# A nanobody at the helical surface of DnaK

The surface covered by this nanobody is formed mainly by two helical stretches, far apart in sequence, of the molecular chaperone DnaK from Pelagibaculum spongiae. All structures and outcomes described here come from computation, and no affinity has been measured.

Target sequence: MLGIRYKKLRWWLQIMASNQLIQDTLDSLREQLQAELVQGNDSAAAVELDQNKVGRLSRMDAMQQQAMQQARLRSIQKRLSDIHRAEEALQHDEYGLCEECGEAISKQRMQVRPESVLCIGCAEKMEH

Starting nanobody: QVQLVESGGGLVQAGDSLTLSCAASGRTFILNVMGWFRQHPGKEREFVASIFVNSGKTYYADSVKGRFTISRDDVKNMVYLQMNSLKPEDTAVYYCAAGLQLPVHLEAEFFDYWGQGTQVTVSS

Structure prediction before any mutation:
Amino acid sequence: MLGIRYKKLRWWLQIMASNQLIQDTLDSLREQLQAELVQGNDSAAAVELDQNKVGRLSRMDAMQQQAMQQARLRSIQKRLSDIHRAEEALQHDEYGLCEECGEAISKQRMQVRPESVLCIGCAEKMEH
Amino acid sequence: QVQLVESGGGLVQAGDSLTLSCAASGRTFILNVMGWFRQHPGKEREFVASIFVNSGKTYYADSVKGRFTISRDDVKNMVYLQMNSLKPEDTAVYYCAAGLQLPVHLEAEFFDYWGQGTQVTVSS
Repeated sequence: MLGIRYKKLRWWLQIMASNQLIQDTLDSLREQLQAELVQGNDSAAAVELDQNKVGRLSRMDAMQQQAMQQARLRSIQKRLSDIHRAEEALQHDEYGLCEECGEAISKQRMQVRPESVLCIGCAEKMEH
Repeated sequence: QVQLVESGGGLVQAGDSLTLSCAASGRTFILNVMGWFRQHPGKEREFVASIFVNSGKTYYADSVKGRFTISRDDVKNMVYLQMNSLKPEDTAVYYCAAGLQLPVHLEAEFFDYWGQGTQVTVSS
């Protein structure tokens, strides 16, 4: 039986549980991205070695593949940086709020990208 | 695809214990979270418990904390719900669920795969 005098305590318990879930998700995501970062570095190194063994036309293909791998690595590093920013927001009760405009980031966006610190509109604006 | 099949439901008396099982098959390596939801008559599905596939971290609804335990056997791709000290208000259809994404909310709409459900009835 829940009385009105206990609503604040239940509110605190719900917040602590939500914060722990979000932190554990960010921890799991960080681990996944760090593993991808290590694997990506190995692939980029292998492409460099193959480039030393191939001819001119194959070198153009290898350079294009290396550029794609470097872009992937930069994307992973960006996401790892965003996890840190999301953790800071979580510790200050600001998780899920856009850092630029202050509006709530959609539930769907946070579910797909739990490290998001900008809403879709602000994220698109910052890319330019 | 992933398929989930629940078992272990039934009729029990208040205070009894019951263990539900969920067998996962198919492309189970793509899952990040598994859990249990329940649906009382005329109500929406509500969260009961979940477990992170890789870390083993667990989460429970307030109404079941201390009474229910979720666990996973990663070799068999089985998830279990041990339900102790059952109450008549635990009467519901229990669904196994699994999600492709790491969760920030434990709402049914964000889980991607569902079992058929198993009935648990607790008589007073």

Residues are numbered sequentially along each chain, without an antibody numbering scheme. One target stretch presents L21, D24, T25, S28, L29 and Q32, and the other presents K107, M110 and Q111. The binder's CDR1 and CDR2 loops meet the first, while CDR3 spans both. Each mutant is compared with the parent, meaning the best design up to that point. Replacements always refer to the binder.

## CDR3 across the two helices

The first mutant combines L102->S and P103->V. In the parent, L102 packs against target T25, S28 and L29, and the backbone of P103 hydrogen-bonds to T25. Set against the parent, the mutant is at a large predicted disadvantage. No reliable pose emerges, so new contacts cannot be described. Losing a nonpolar side chain and a backbone-restraining ring may both matter, but their effects cannot be separated here.

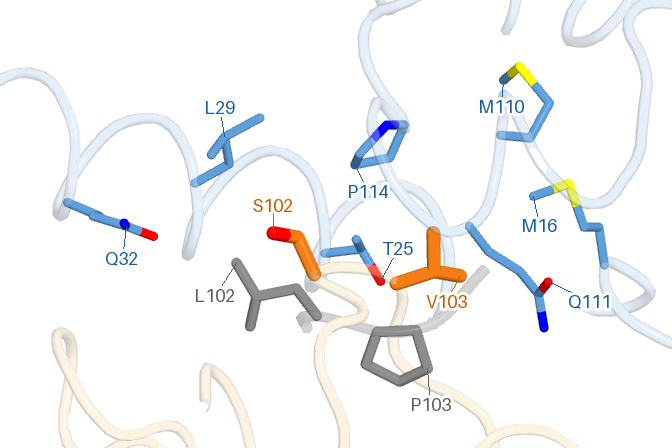
L102->S and P103->V near target T25, L29 and Q111, with old side chains in gray, new ones in orange and target residues in blue. Throughout, dashed lines are the polar contacts of just the one model drawn; some don't hold up in repeat predictions, and the text doesn't count them.

P103->H is paired with F110->N, which replaces the proline beside target T25 and a ring lying against target K107 and Q111. In the model, this pair seems strongly unfavorable to binding. Again the binder has no dependable placement. The loop's shape, the aromatic packing or both may have suffered.

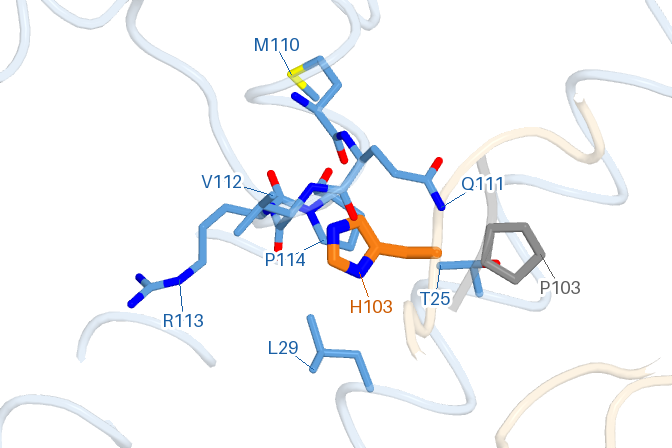
P103->H near target T25, M110 and Q111, with the mutant laid onto the parent's pose.

H105->M replaces a histidine that rests on target K107. Given this replacement, the model expects essentially unaltered binding. The methionine reaches target W11 and Q14 instead, and binder Q101 loses contact with target Q111. The flexible side chain apparently trades one set of contacts for another, and the parent is retained.

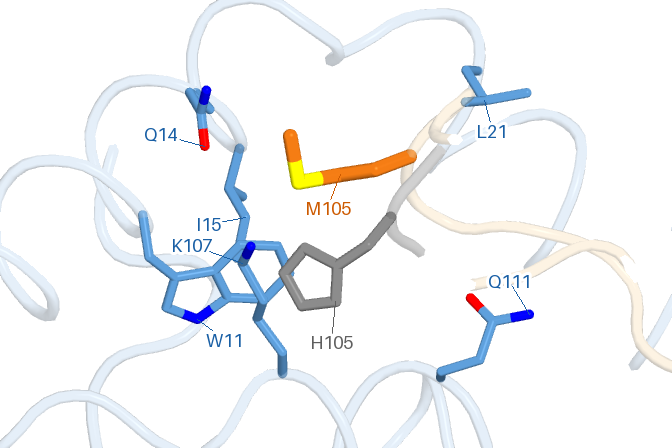
H105->M among target W11, Q14 and K107.

G99->S and H105->F are made together. G99 has no steady target contact, while H105 lies on target K107. The predicted advantage goes to the mutant, which becomes the parent. F105 packs against target M16 and K107, and its backbone hydrogen-bonds to Q111, although the binder's Q101 and V104 lose contact with target Q111 and P114, respectively. A nonpolar ring plausibly suits methionine and the hydrocarbon part of lysine. S99 makes no steady contact but could restrain the loop, so neither replacement can take sole credit.

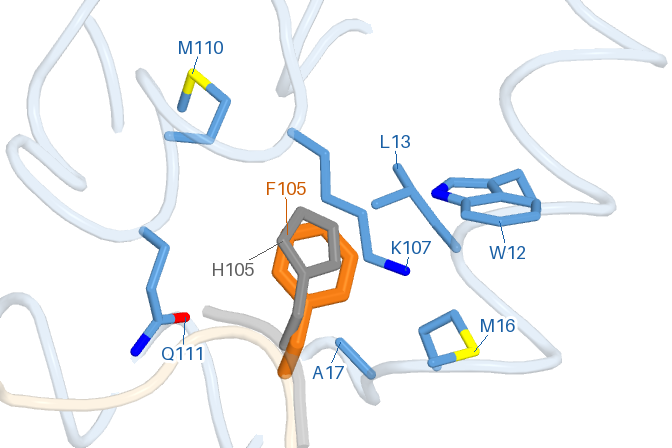
H105->F beside target M16, K107 and Q111.

## CDR2 and CDR3 along the D24 to Q32 helix

N54->K changes a CDR2 residue that only grazes target Q32. Placed in the parent, it appears inconsequential for predicted binding and is not kept. The lysine finds no steady partner, as might be expected at the margin of an interface.

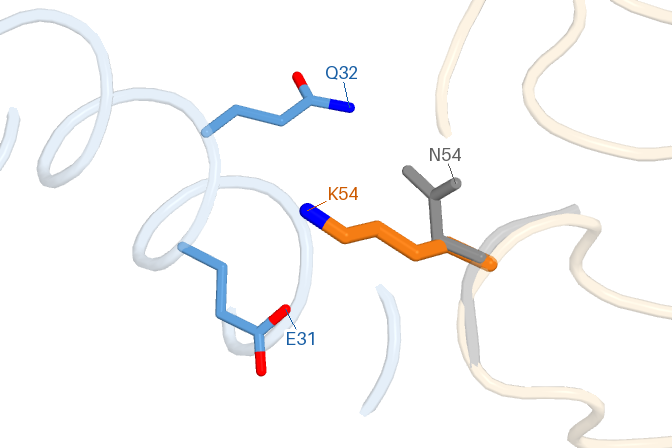
N54->K near target E31 and Q32.

P103->T replaces, on its own, the proline whose backbone bonds to target T25. The model expects diminished binding. The hydrogen bond survives, but the neighbors rearrange: binder L102 leaves target T25, V104 moves from target M110 to T25, and F105 picks up M110. Proline's value probably lies in holding the loop in a shape that positions these neighbors.

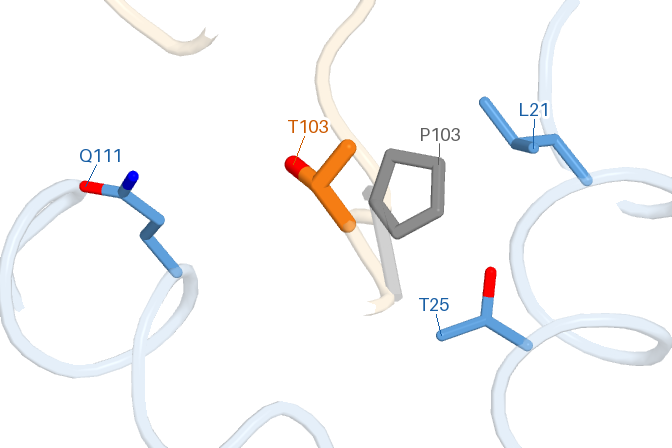
P103->T near target L21, T25 and Q111.

P103->S comes with L106->I, which alters a leucine packed against target L21. The comparison of predicted binding favors the parent. S103 keeps the backbone bond to target T25, while I106 scarcely reaches L21. The neighbors shift just as they do with threonine at 103, suggesting that loss of proline contributes, though the isoleucine may add a cost of its own.

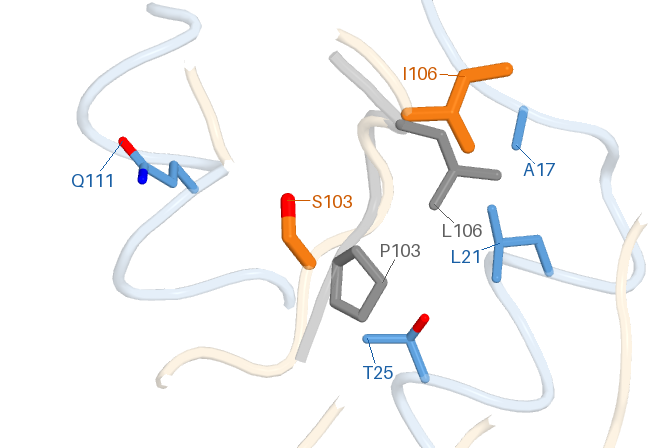
P103->S and L106->I near target A17, L21 and T25.

L102->R puts a charged side chain in place of the leucine covering target T25, S28 and L29. This seems highly unfavorable to modelled binding. Arginine still packs on T25 and S28 and forms hydrogen bonds to target S28 and Q32. However, the L29 contact disappears, as does the bond from binder N32 to target Q32. The new polar contacts probably cannot repay the lost hydrophobic packing and the disturbance nearby.

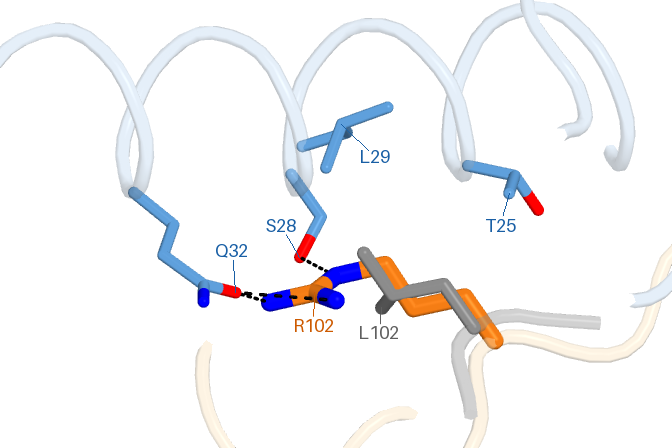
L102->R against target T25, S28, L29 and Q32.

F52->T shrinks a CDR2 side chain that spans target L21, D24, T25 and S28. With it, binding is expected to weaken. Threonine makes no steady target contact, and binder N32 again loses its bond to target Q32. CDR3 gains some contacts on the other stretch, but these apparently do not make up for a broad ring lying across successive helical turns.

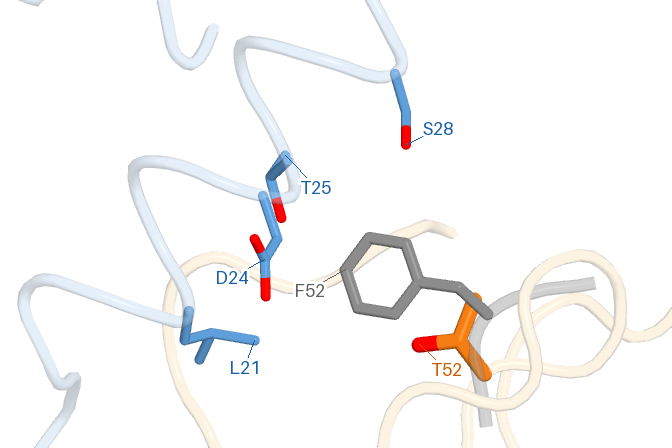
F52->T opposite target L21, D24, T25 and S28.

K57->Y replaces the lysine that forms a salt bridge with target D24. Mutant versus parent is a predicted tie, so the lysine stays. Tyrosine packs against D24 instead, suggesting that this exposed charge pair is either a modest contributor or replaceable by packing.

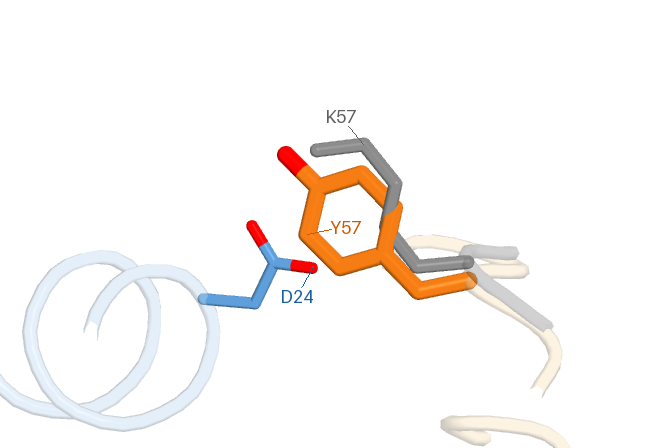
K57->Y beside target D24.

## The K107 and Q111 face and the interface rim

F110->Y adds a hydroxyl to the ring resting on target K107 and Q111. The addition seems to make no difference to computed binding and is not carried forward. Tyrosine keeps both contacts, consistent with the ring doing the work.

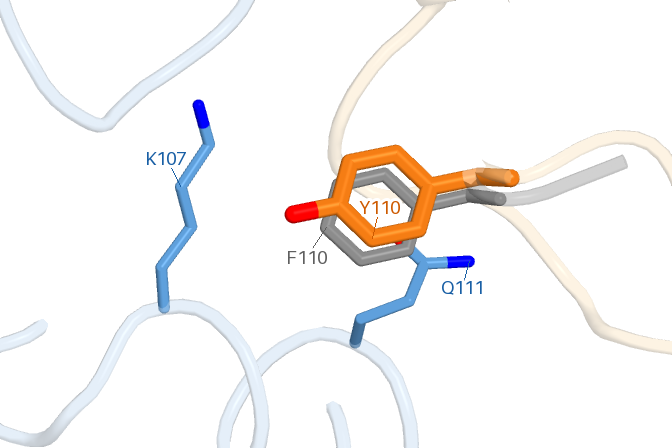
F110->Y against target K107 and Q111.

S55->D is combined with F105->Y. S55 brushes target S28, whereas F105 packs on target M16 and K107 and bonds through its backbone to Q111. The model expects much the same binding, and the parent stands. D55 remains marginal, and Y105 keeps K107 and the backbone bond but loses M16. Binder N54 gains a hydrogen bond to target S28, so small gains and losses may cancel.

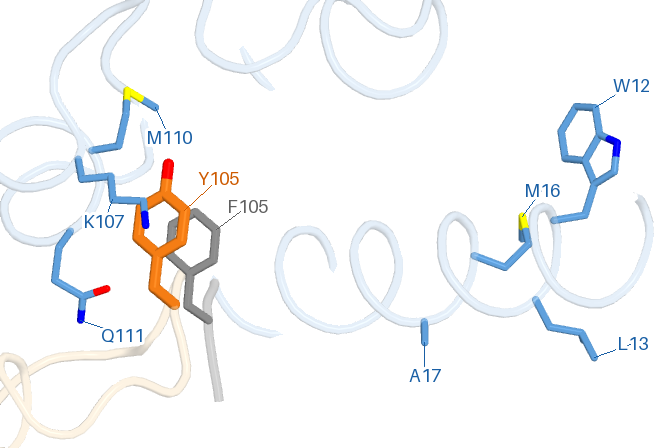
F105->Y near target M16, K107 and Q111.

S55->N is joined by P103->T, changing the serine near target S28 and the proline bonded to target T25. Here the predicted advantage lies with the parent. N55 hydrogen-bonds to S28, but T103 loses the backbone bond and has only glancing contact with target T25 and Q111. Because P103->T is unfavorable alone, it is the likelier cause, and the added bond at the rim does not rescue it.

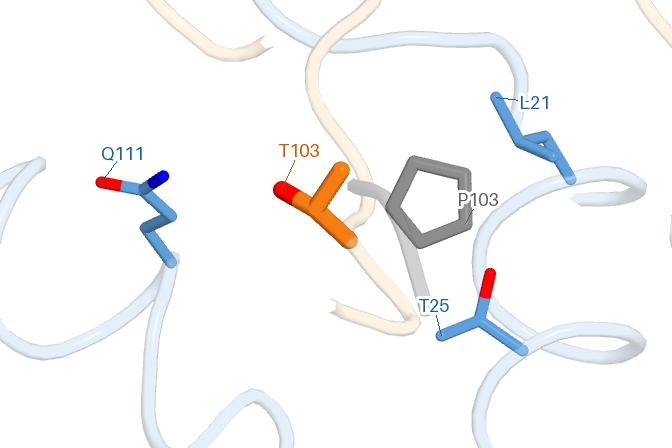
P103->T beside target L21, T25 and Q111.

F105->W enlarges the ring that contacts target M16 and K107. Its effect on predicted binding appears negligible, and phenylalanine is kept. Tryptophan packs on target K107, M110 and Q111 and retains the backbone bond, but gives up M16. The site seems to have room for extra bulk without rewarding it.

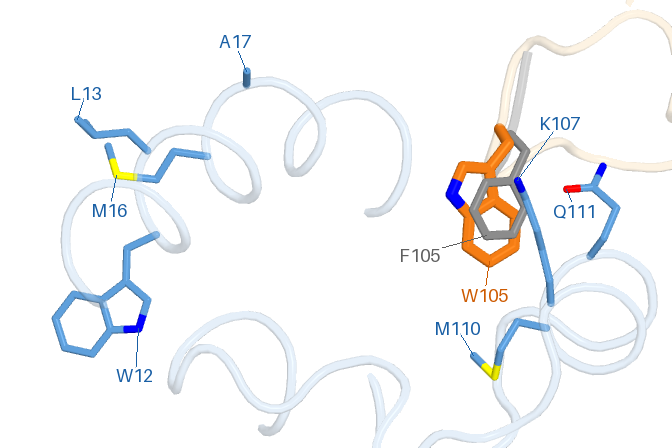
F105->W among target M16, K107, M110 and Q111.

F105->M exchanges the same ring for a flexible chain. Binding is expected to be about unchanged, leaving the parent in place. Methionine turns toward target W11 and drops the former contacts, while binder E109 gains a salt bridge with target K107. An aromatic ring thus appears dispensable here. Methionine matches both histidine in the G99 background and phenylalanine in the S99 background, which hints that S99 contributes to the earlier gain.

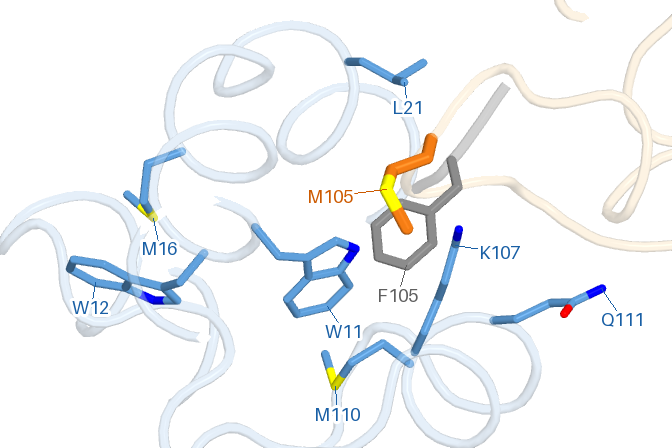
F105->M near target W11, M16 and K107.

## CDR1 and the center of CDR3

N32->Q lengthens by one methylene the CDR1 side chain that hydrogen-bonds to target Q32. Predicted binding favors the mutant over the parent, and it becomes the new parent. Binder Q32 keeps the bond to target Q32. In CDR3, L102 gains a backbone hydrogen bond to target Q111, and V104 trades target I22 and M110 for P114. The longer amide may let the binder settle differently while preserving its polar contact, though the contacts alone do not establish this.

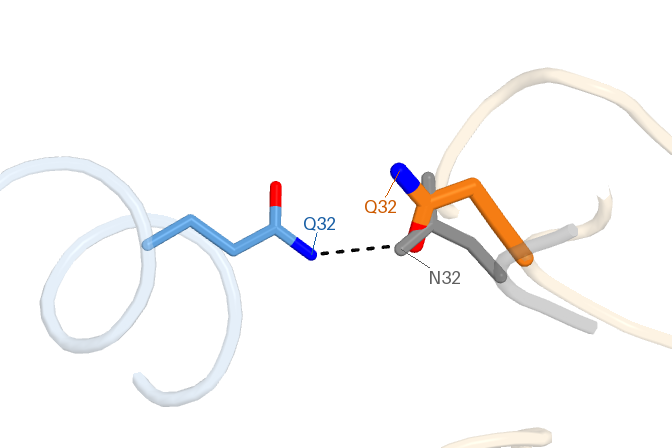
Binder replacement N32->Q opposite target Q32.

V104->S and F105->H make two adjacent residues more polar. In this parent V104 packs on target P114, F105 packs on target W12, M16, K107 and Q111, and both bond to Q111 through the backbone. The pair seems very unfavorable to predicted binding. S104 keeps its backbone bond, touches target M110 and hydrogen-bonds to that residue's backbone, but leaves P114. H105 retains only M16 and K107, and the backbone bonds from binder positions 102 and 105 to Q111 vanish. Reduced nonpolar packing and a disturbed loop are plausible causes, though neither replacement is tested alone in this parent.

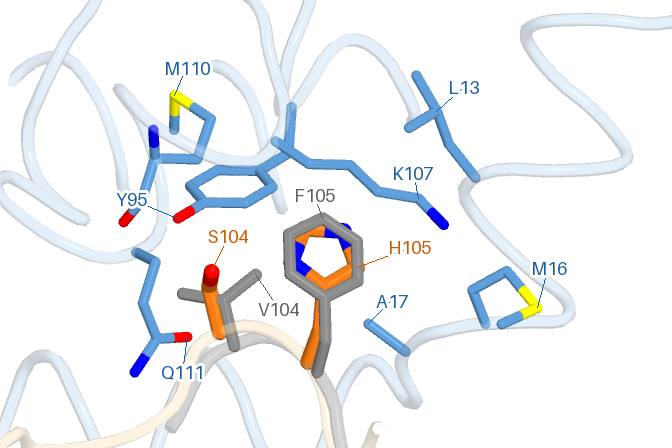
V104->S and F105->H near target M16, K107, M110 and Q111.

L102->R is now tested in the parent carrying Q32, where the leucine covers target T25, S28 and L29 and its backbone bonds to Q111. The model expects greatly diminished binding. Arginine makes only a hydrogen bond to T25. Binder Q32 loses its bond to target Q32, and F52 loses target D24 and T25. As before, a long, charged side chain seems to fit poorly here and to unsettle the other loops.

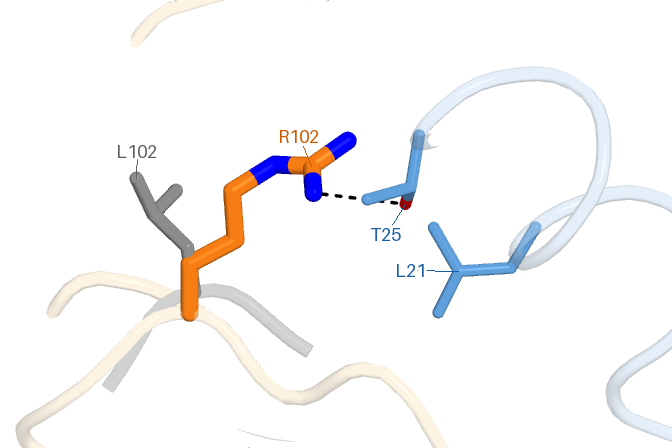
L102->R near target L21 and T25, with the parent laid onto the mutant's pose.

## What the target surface favors

The best design overall carries N32->Q, G99->S and H105->F. Its predicted binding is far better than that of the starting nanobody, and its modelled interface is of moderate confidence.

Final nanobody: QVQLVESGGGLVQAGDSLTLSCAASGRTFILQVMGWFRQHPGKEREFVASIFVNSGKTYYADSVKGRFTISRDDVKNMVYLQMNSLKPEDTAVYYCAASLQLPVFLEAEFFDYWGQGTQVTVSS

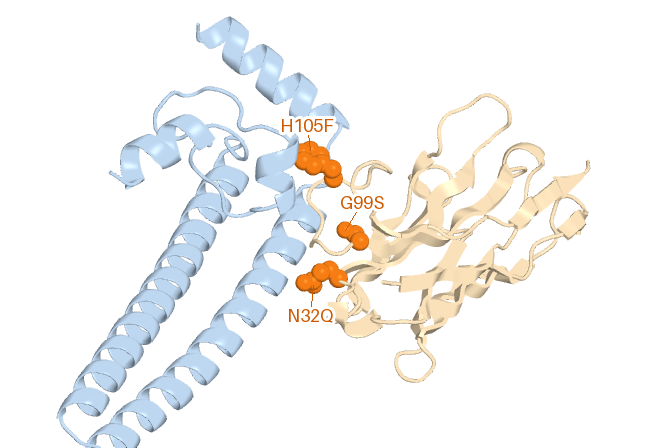
The whole final complex, with the target in pale blue, the binder in pale orange and side chains that differ from the start as orange spheres.

The predictions favor a nonpolar, well-shaped CDR3 bridging the two target stretches. Leucine at binder position 102 covers target T25, S28 and L29, and proline at 103 appears to hold the loop in place. The backbone at 102, 104 and 105 bonds to target Q111, with valine at 104 resting on P114. Position 105 accepts F, W or M, and Y in the one pairing tried, alongside serine at 99. Outside CDR3, the predictions favor the large ring of F52 across the target's L21 to S28 surface, and glutamine over asparagine at binder position 32.

The rim looks more permissive. Binder positions 54, 55 and 57 tolerate some changes without predicted gain, and either F or Y serves at 110. Binder Y59 and E107 keep their polar contacts with target D24 and K107, respectively, but their importance is untested.

The predictions argue against arginine at 102, removing the proline at 103, shrinking F52, and making 104 and 105 polar together. On this surface, a new side-chain hydrogen bond is not predicted to compensate for lost nonpolar packing or a displaced loop.